Biochemist: The binder covers a mostly helical patch on the target, where leucines and aromatic side chains lie alongside a histidine and some arginines. The target is a bacterial RsbT co-antagonist protein RsbRD N-terminal domain-containing protein, and the design is a 63-residue minibinder.

Target sequence: MSTSKLETGSLTLLFRQLVRTAMAAQQVESSEITEFYLVQLLEGFARPGRGELLGRPLALDYLEAFHLPASQRYEKLKRVADTALFVTGIFVDSLERSLVGPDYYASLGANAYARLSAQPPRASLAELFGELAGRFPEFVRVLAEISAQDIFRRHEDTIRLYKRWVHTRGRREADLLVRRGIIPFAPPSNQRH

Starting binder: MKPTEKIKLLEENMEDMTQEEFVEAYLEAQEEALESGEAEPIDILSKGELAIAYDFYMAEINQ

This is the structural model for those sequences.
């Protein structure tokens, strides 16, 4: 079964396929590190029905980052940048009808990634954040393409089921995932990040 | 009042200020923080960054 080379049933592999397909459709090429970053971004935000910003206004989180200690500043700037990128890409239709339009998010998000590139936690991340900052609109288009794909919409409740299985390791959840063509795979429970 | 405390008050009262008032007061408090050693040059926000943040915030609270 040559076509049986479908991606294994991990959530990471699902999002990797979605990102690669969307990049091809939008004619966007990036480093492999940036490609994987988008996969991790999607994993972090994969909740159906969530379109809200985090608890505080995003602009205030951006301003506050610059009077925090370095490690806290990194975490807050990254959260701001990732949120701006995700919201602008995934919820583009909703933003076009709101006062906080996509240009506000793009400006804040690209600036946040540029700041991360200038003071990366590790030198190897400077190019990643620089690429995200300099090509922010391209990655917005990639995410917007993903949100429009039927595969993404049809897998929203499957994504929820997979996350539940990773947490519980339940046999019922595993069986449901297998029925949907997903082989349950999760990193060892002692891994972080 | 410490410069960092002035900055926090400006952020808390942004909606009661014009963009020009906010940006000018924030730049002044940042300069004081830099001179006192409470801030480093890399922590200083530009006039443009402050204006972007103000416009974003005002749009956020008015939707």
């Amino acid at each position: 079964m040559s076509t049986s080379k479908l991606e294994t049933g991990s959530l990471t592999l699902l999002f990797r396929q979605l990102v690669r397909t969307a990049m091809a459709a939008q004619q966007v090429e990036s480093s492999e590190i940036t490609e994987f970053y988008l996969v991790q971004l999607l994993e972090g935000f994969a909740r159906p029905g969530r379109g809200e910003l985090l608890g505080r206004p995003l602009a205030l989180d951006y301003l506050e980052a610059f009077h925090l200690p370095a490690s806290q500043r990194y975490e807050k700037l990254k959260r701001v940048a990732d949120t701006a990128l995700f919201v602008t890409g995934i919820f583009v239709d909703s933003l076009e009808r709101s006062l906080v339009g996509p240009d506000y998010y793009a400006s804040l998000g690209a600036n946040a990634y540029a700041r991360l590139s200038a003071q990366p936690p590790r030198a190897s991340l400077a190019e990643l954040f620089g690429e995200l900052a300099g090509r922010f609109p391209e990655f917005v288009r990639v995410l917007a393409e993903i949100s429009a794909q039927d595969i993404f919409r049809r897998h929203e409740d499957t994504i929820r089921l997979y996350k539940r299985w990773v947490h519980t390791r339940g046999r019922r959840e595993a069986d449901l995932l297998v029925r949907r063509g997903i082989i349950p795979f999760a990193p060892p429970s002692n891994q972080r990040h | 009042m410490k410069p960092t405390e002035k900055i926090k008050l400006l952020e808390e009262n942004m909606e009661d200020m014009t963009q020009e008032e906010f940006v000018e007061a924030y730049l002044e408090a940042q300069e004081e923080a830099l001179e006192s050693g409470e801030a480093e040059p890399i922590d200083i926000l530009s006039k443009g960054e402050l204006a972007i943040a103000y416009d974003f915030y005002m749009a956020e609270i008015n939707q």

How do they meet?

Structural biologist: The binder's helix 3 lies across target residues including A59, Y104 and Y105. The preceding loop reaches target F66, R73 and R115, while helix 1 meets target L63 and H67. Every structure here is predicted, and every effect on binding is computed from those structures rather than measured.

Biochemist: The first candidate carries I44Q. What does that loop isoleucine touch, and how does the mutation fare?

Structural biologist: Its backbone hydrogen-bonds to target R115. The candidate is predicted to bind better and becomes the incumbent, the design that further mutations build on. Glutamine keeps the backbone bond, and binder I52 gains contact with target L108. The new side chain has no partner of its own, so the benefit may be indirect.

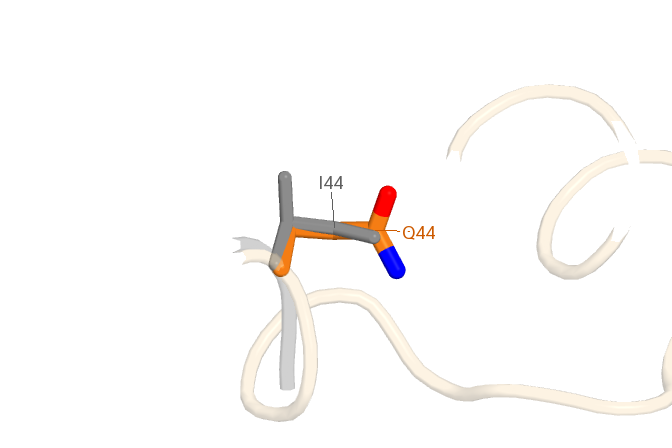
I44Q, with the old side chain gray and the new one orange; target residues, blue in close-ups, are too distant to be drawn here. In every panel, a dashed line is a polar contact in that particular model; the text goes by what most predictions agree on, which may be fewer bonds.

Biochemist: Next door, binder L45 rests against target Y62 and F66. What about L45V?

Structural biologist: Predicted binding is about the same, so the incumbent stays. The shorter valine reaches F66 but not Y62, and binder E49 now lies against Y62, which may compensate.

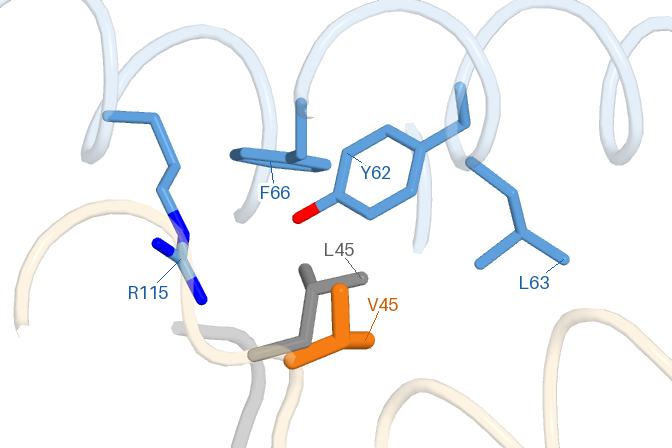
L45V with target Y62, L63, F66 and R115.

Biochemist: F56N replaces a helix 3 ring that contacts target L58, A59, V100, Y104, Y105 and L108. What happens?

Structural biologist: The calculation has no real preference, and phenylalanine stays. Asparagine touches target A59 and Y104 and hydrogen-bonds to the Y104 backbone. Binder E60 also gains packing and a hydrogen bond with target Y105. These additions plausibly offset the lost hydrophobic contact.

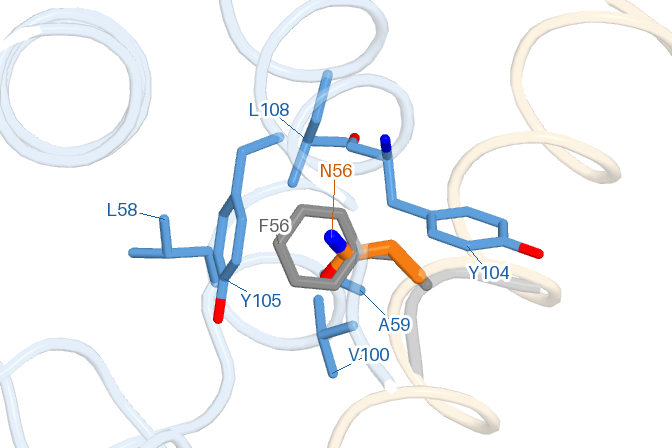
F56N with target L58, A59, V100, Y104, Y105 and L108.

Biochemist: A turn further along, the binder's A59 sits against target V100 and Y104. How does A59I do?

Structural biologist: It is far less likely to bind, by the model, and is dropped. No reliable arrangement of the complex emerges, so I can only infer the cause. Isoleucine may be too bulky where the helix comes close to the target.

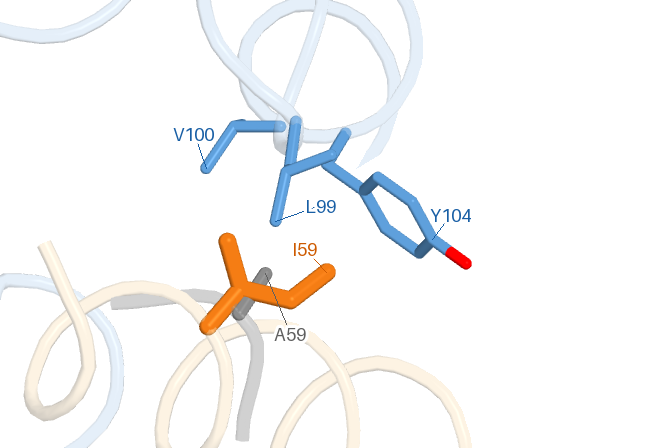
Binder A59I with target L99, V100 and Y104.

Biochemist: And L45D, at the loop leucine that touches target Y62 and F66?

Structural biologist: The calculation strongly disfavors it, so leucine remains. The binder can no longer be placed with confidence. A likely reason is that a carboxylate beside those rings gives up contact with water without gaining a suitable partner.

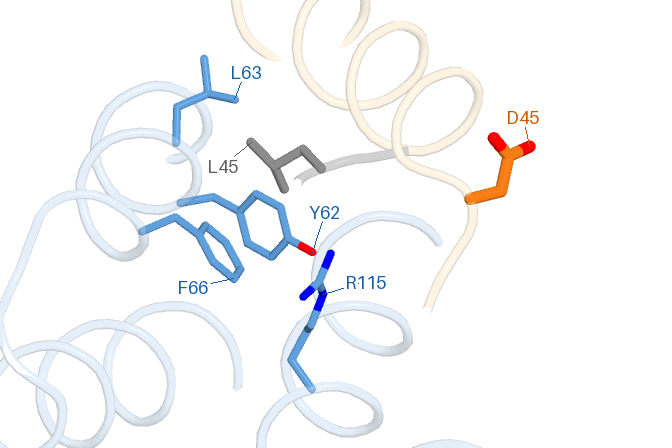
L45D laid onto the earlier design's pose, with target Y62, L63, F66 and R115.

Biochemist: The binder's C-terminal Q63 leans on target V100. What does Q63I do?

Structural biologist: That candidate is predicted to bind far worse and is set aside. It yields no trustworthy binding geometry, so contacts cannot explain the result. Perhaps this chain end is exposed enough to need a polar side chain despite its hydrophobic neighbor.

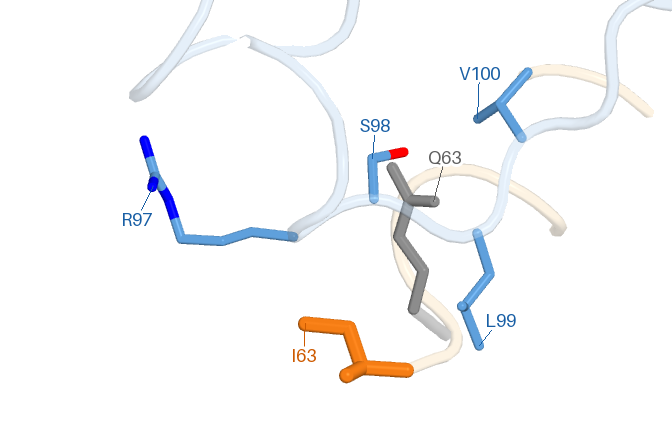
Q63I with target R97, S98, L99 and V100.

Biochemist: F56T returns to the ring lying among target L58, A59, V100, Y104, Y105 and L108. How does it compare?

Structural biologist: It is predicted to bind far better, making I44Q/F56T the incumbent. Threonine nestles against target A59, Y104 and Y105, and binder E60 gains packing and a hydrogen bond with Y105. Removing the ring may let the glutamate reach that tyrosine, but asparagine allows the same contacts with no net benefit. The difference may be that threonine, with its methyl group, also keeps its own contact with Y105.

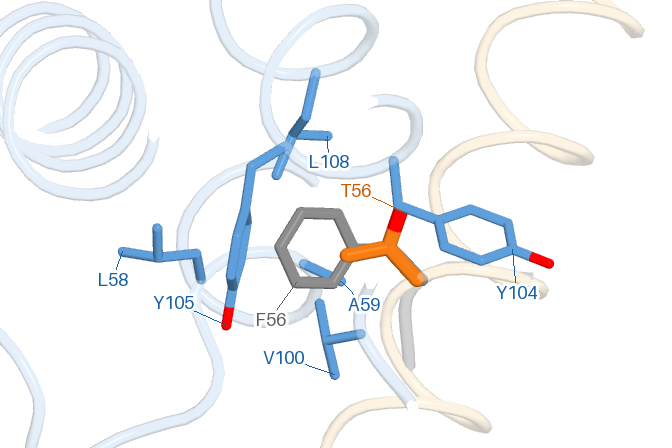
F56T with target L58, A59, V100, Y104, Y105 and L108.

Biochemist: In helix 2, binder Y26 touches target L63. What comes of Y26R?

Structural biologist: By the model it is about as likely to bind, and the incumbent holds. Arginine finds no lasting partner on the target. Binder K8 picks up target H67, and binder E11 is no longer close to the like-charged target E64. Either the tyrosine contributes little or these shifts make up for it.

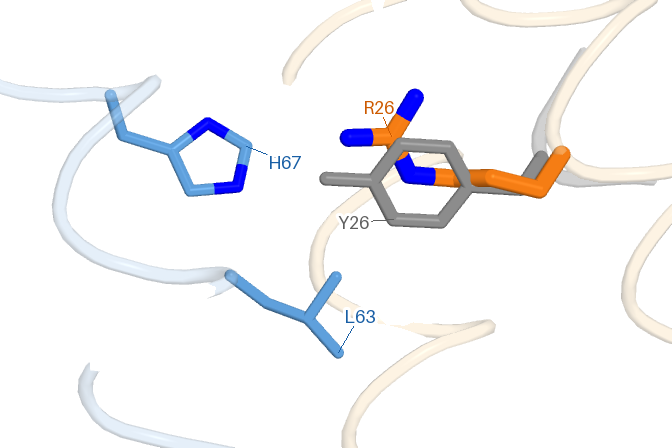
Y26R with target L63 and H67.

Biochemist: M14F changes a helix 1 methionine that lies on target L60 and L63. What is the prediction?

Structural biologist: Binding is expected to be much worse, so methionine is kept. The model cannot settle on a convincing complex. I suspect a flexible chain can mold itself to these leucines where a rigid ring cannot.

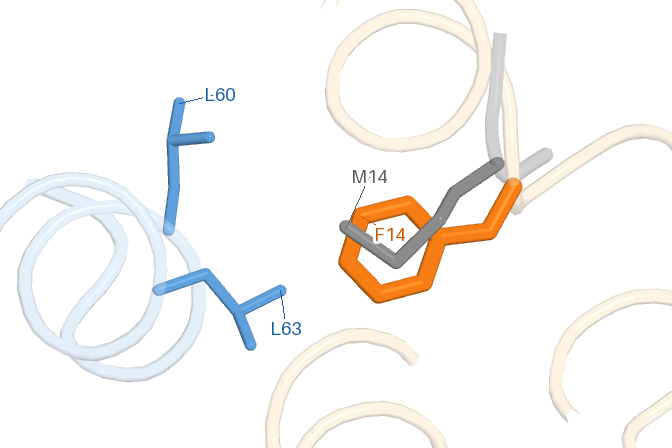
M14F with target L60 and L63.

Biochemist: Binder E49, in helix 3, hydrogen-bonds to target Y62 and forms a salt bridge with target R115. What if E49K reverses the charge?

Structural biologist: The calculation puts it about level with the incumbent, which stays. Lysine trades those interactions for contact with target N111. The backbones of binder I42 and Q44 release R115, and binder I52 leaves target L108. Meanwhile I42 settles against target R115 and A118, and binder E11 against target H67. New packing seems to substitute for the polar network.

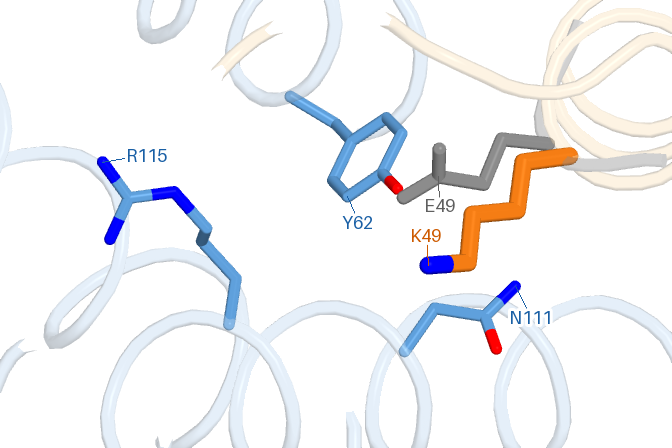
E49K with target Y62, N111 and R115.

Biochemist: Binder E60 touches target P57, L58 and Y105, and hydrogen-bonds to Y105 and the backbone of target L58 and A59. How does E60P fare?

Structural biologist: It is heavily disfavored by the calculation and discarded. Proline only grazes Y105, and a new contact between binder T56 and target L108 does not rescue it. Losing the glutamate's hydrogen bonds is a likely cause, though proline may also distort the end of helix 3.

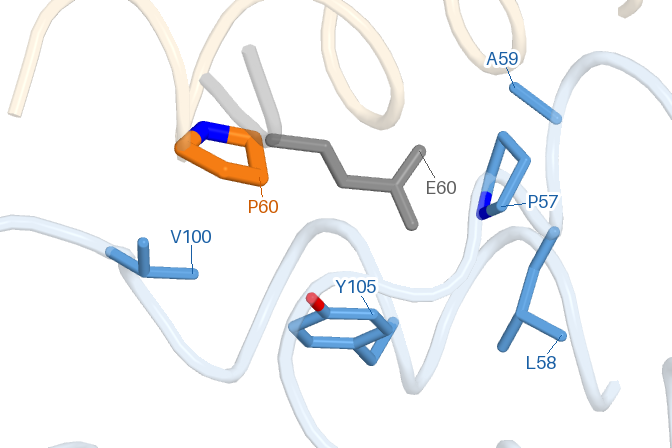
E60P with target P57, L58, A59, V100 and Y105.

Biochemist: What about Q44Y, where the binder's loop backbone bonds to target R115?

Structural biologist: Predicted binding hardly moves, so glutamine stays. Tyrosine preserves the backbone bond, while binder L45 loses touch with target Y62. The new ring appears to find nothing to grip.

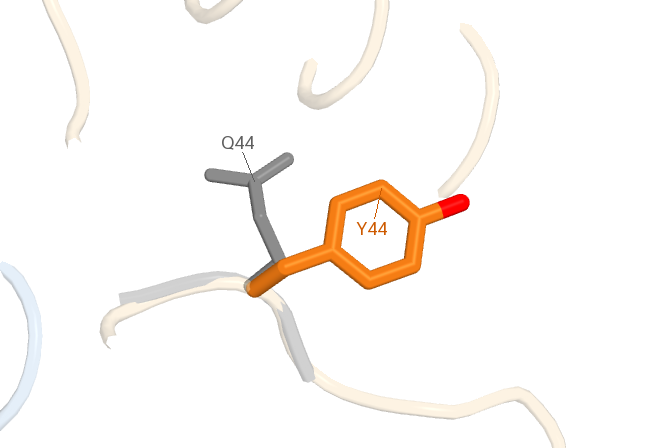
Q44Y, with no target residue near enough to be drawn.

Biochemist: Y26M revisits the helix 2 tyrosine beside target L63. What happens there?

Structural biologist: It is neither favored nor disfavored, and is not adopted. Methionine makes no consistent target contact. Binder E11 comes to rest on target H67 and is no longer near target E64. Together with the arginine result, this suggests that the tyrosine's contact is dispensable.

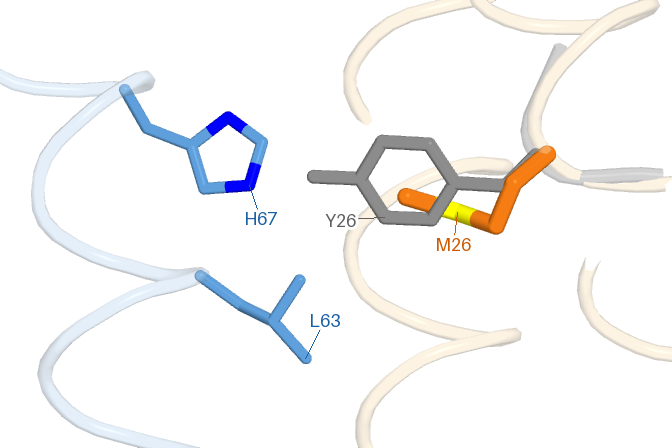
Y26M with target L63 and H67.

Biochemist: Binder I7, in helix 1, lies against target H67. And I7L?

Structural biologist: The two are predicted to bind about equally, leaving the incumbent in place. Leucine meets the same histidine, so either aliphatic shape seems to serve.

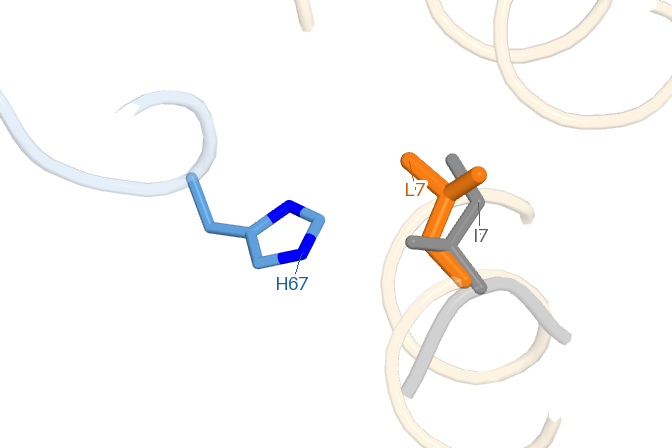
I7L with target H67.

Biochemist: How does Q44L compare, at the glutamine whose backbone holds target R115?

Structural biologist: The model finds it about as likely to bind, and glutamine is retained. The backbone bond persists. Since glutamine, tyrosine and leucine fare alike, polarity is a poor explanation for the gain from I44Q. The loop may prefer a residue without isoleucine's branch next to the backbone, though the contacts do not establish that.

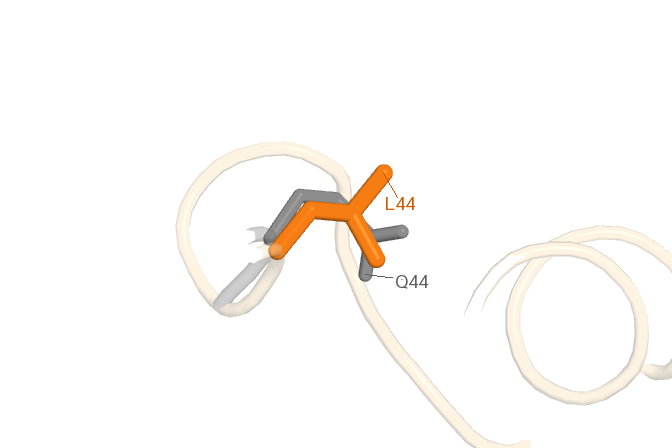
Q44L, with no target residue close enough to appear.

Biochemist: In the same loop, binder D43 forms a salt bridge with target R73. What does D43T give?

Structural biologist: There is no appreciable change in predicted binding, so aspartate stays. Threonine hydrogen-bonds to R73, touches target F66 and makes a backbone-to-backbone hydrogen bond with it. However, binder I42 loses its contacts with target R115 and Q119, and binder L45 loses target Y62. The gains and losses apparently cancel.

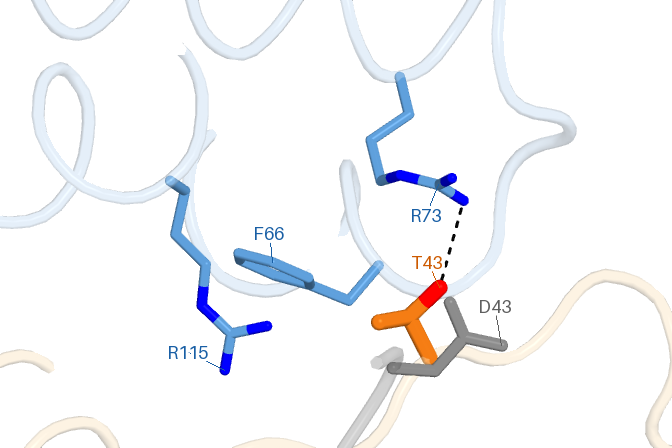
D43T with target F66, R73 and R115.

Biochemist: With T56 in the binder, what does L45V do at the leucine touching target Y62 and F66?

Structural biologist: It comes out roughly even in the calculation, and leucine is kept. Valine again holds only F66, while binder E49 moves against Y62. Binder F22 also replaces binder M14 on target L63. A smaller hydrophobic residue seems adequate in both backgrounds.

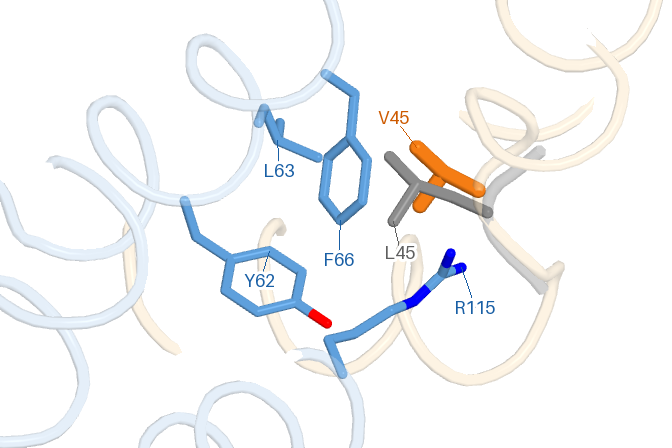
L45V with target Y62, L63, F66 and R115.

Biochemist: Which design is best overall?

Structural biologist: It is I44Q/F56T, which is predicted to bind far better than the starting design and has a confidently modelled interface.

Its sequence is: MKPTEKIKLLEENMEDMTQEEFVEAYLEAQEEALESGEAEPIDQLSKGELAIAYDTYMAEINQ

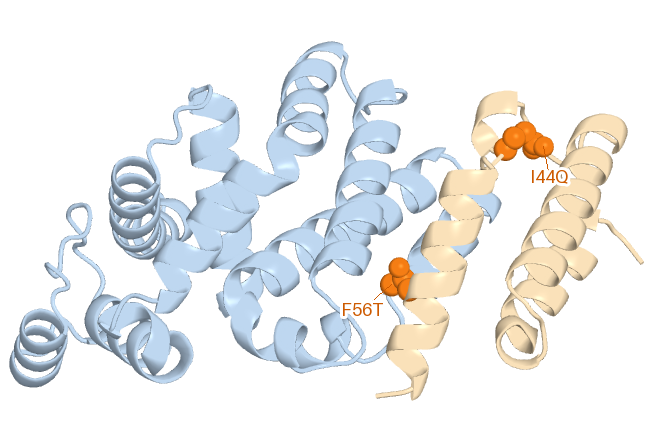
The whole final complex, with the target pale blue, the binder pale orange and the side chains changed by I44Q/F56T as orange spheres.

Biochemist: So what does this target want from a binder?

Structural biologist: The predictions favor a close fit between helix 3 and the target surface around A59, Y104 and Y105. On the binder, that means threonine at 56, a small alanine at 59, and glutamate at 60 to hydrogen-bond with the target backbone and Y105. They also favor flexible methionine at 14 against target L60 and L63, leucine or valine at 45 against target F66, and glutamine over isoleucine at 63.

Binder position 44 holds target R115 through its backbone, with glutamine, tyrosine and leucine serving alike. Positions 7, 26, 43 and 49 tolerate the replacements tried, even when a salt bridge is lost. The binder changes to avoid, by the model, are added bulk at 59, a rigid ring at 14, negative charge at 45, proline at 60 and isoleucine at the C-terminus.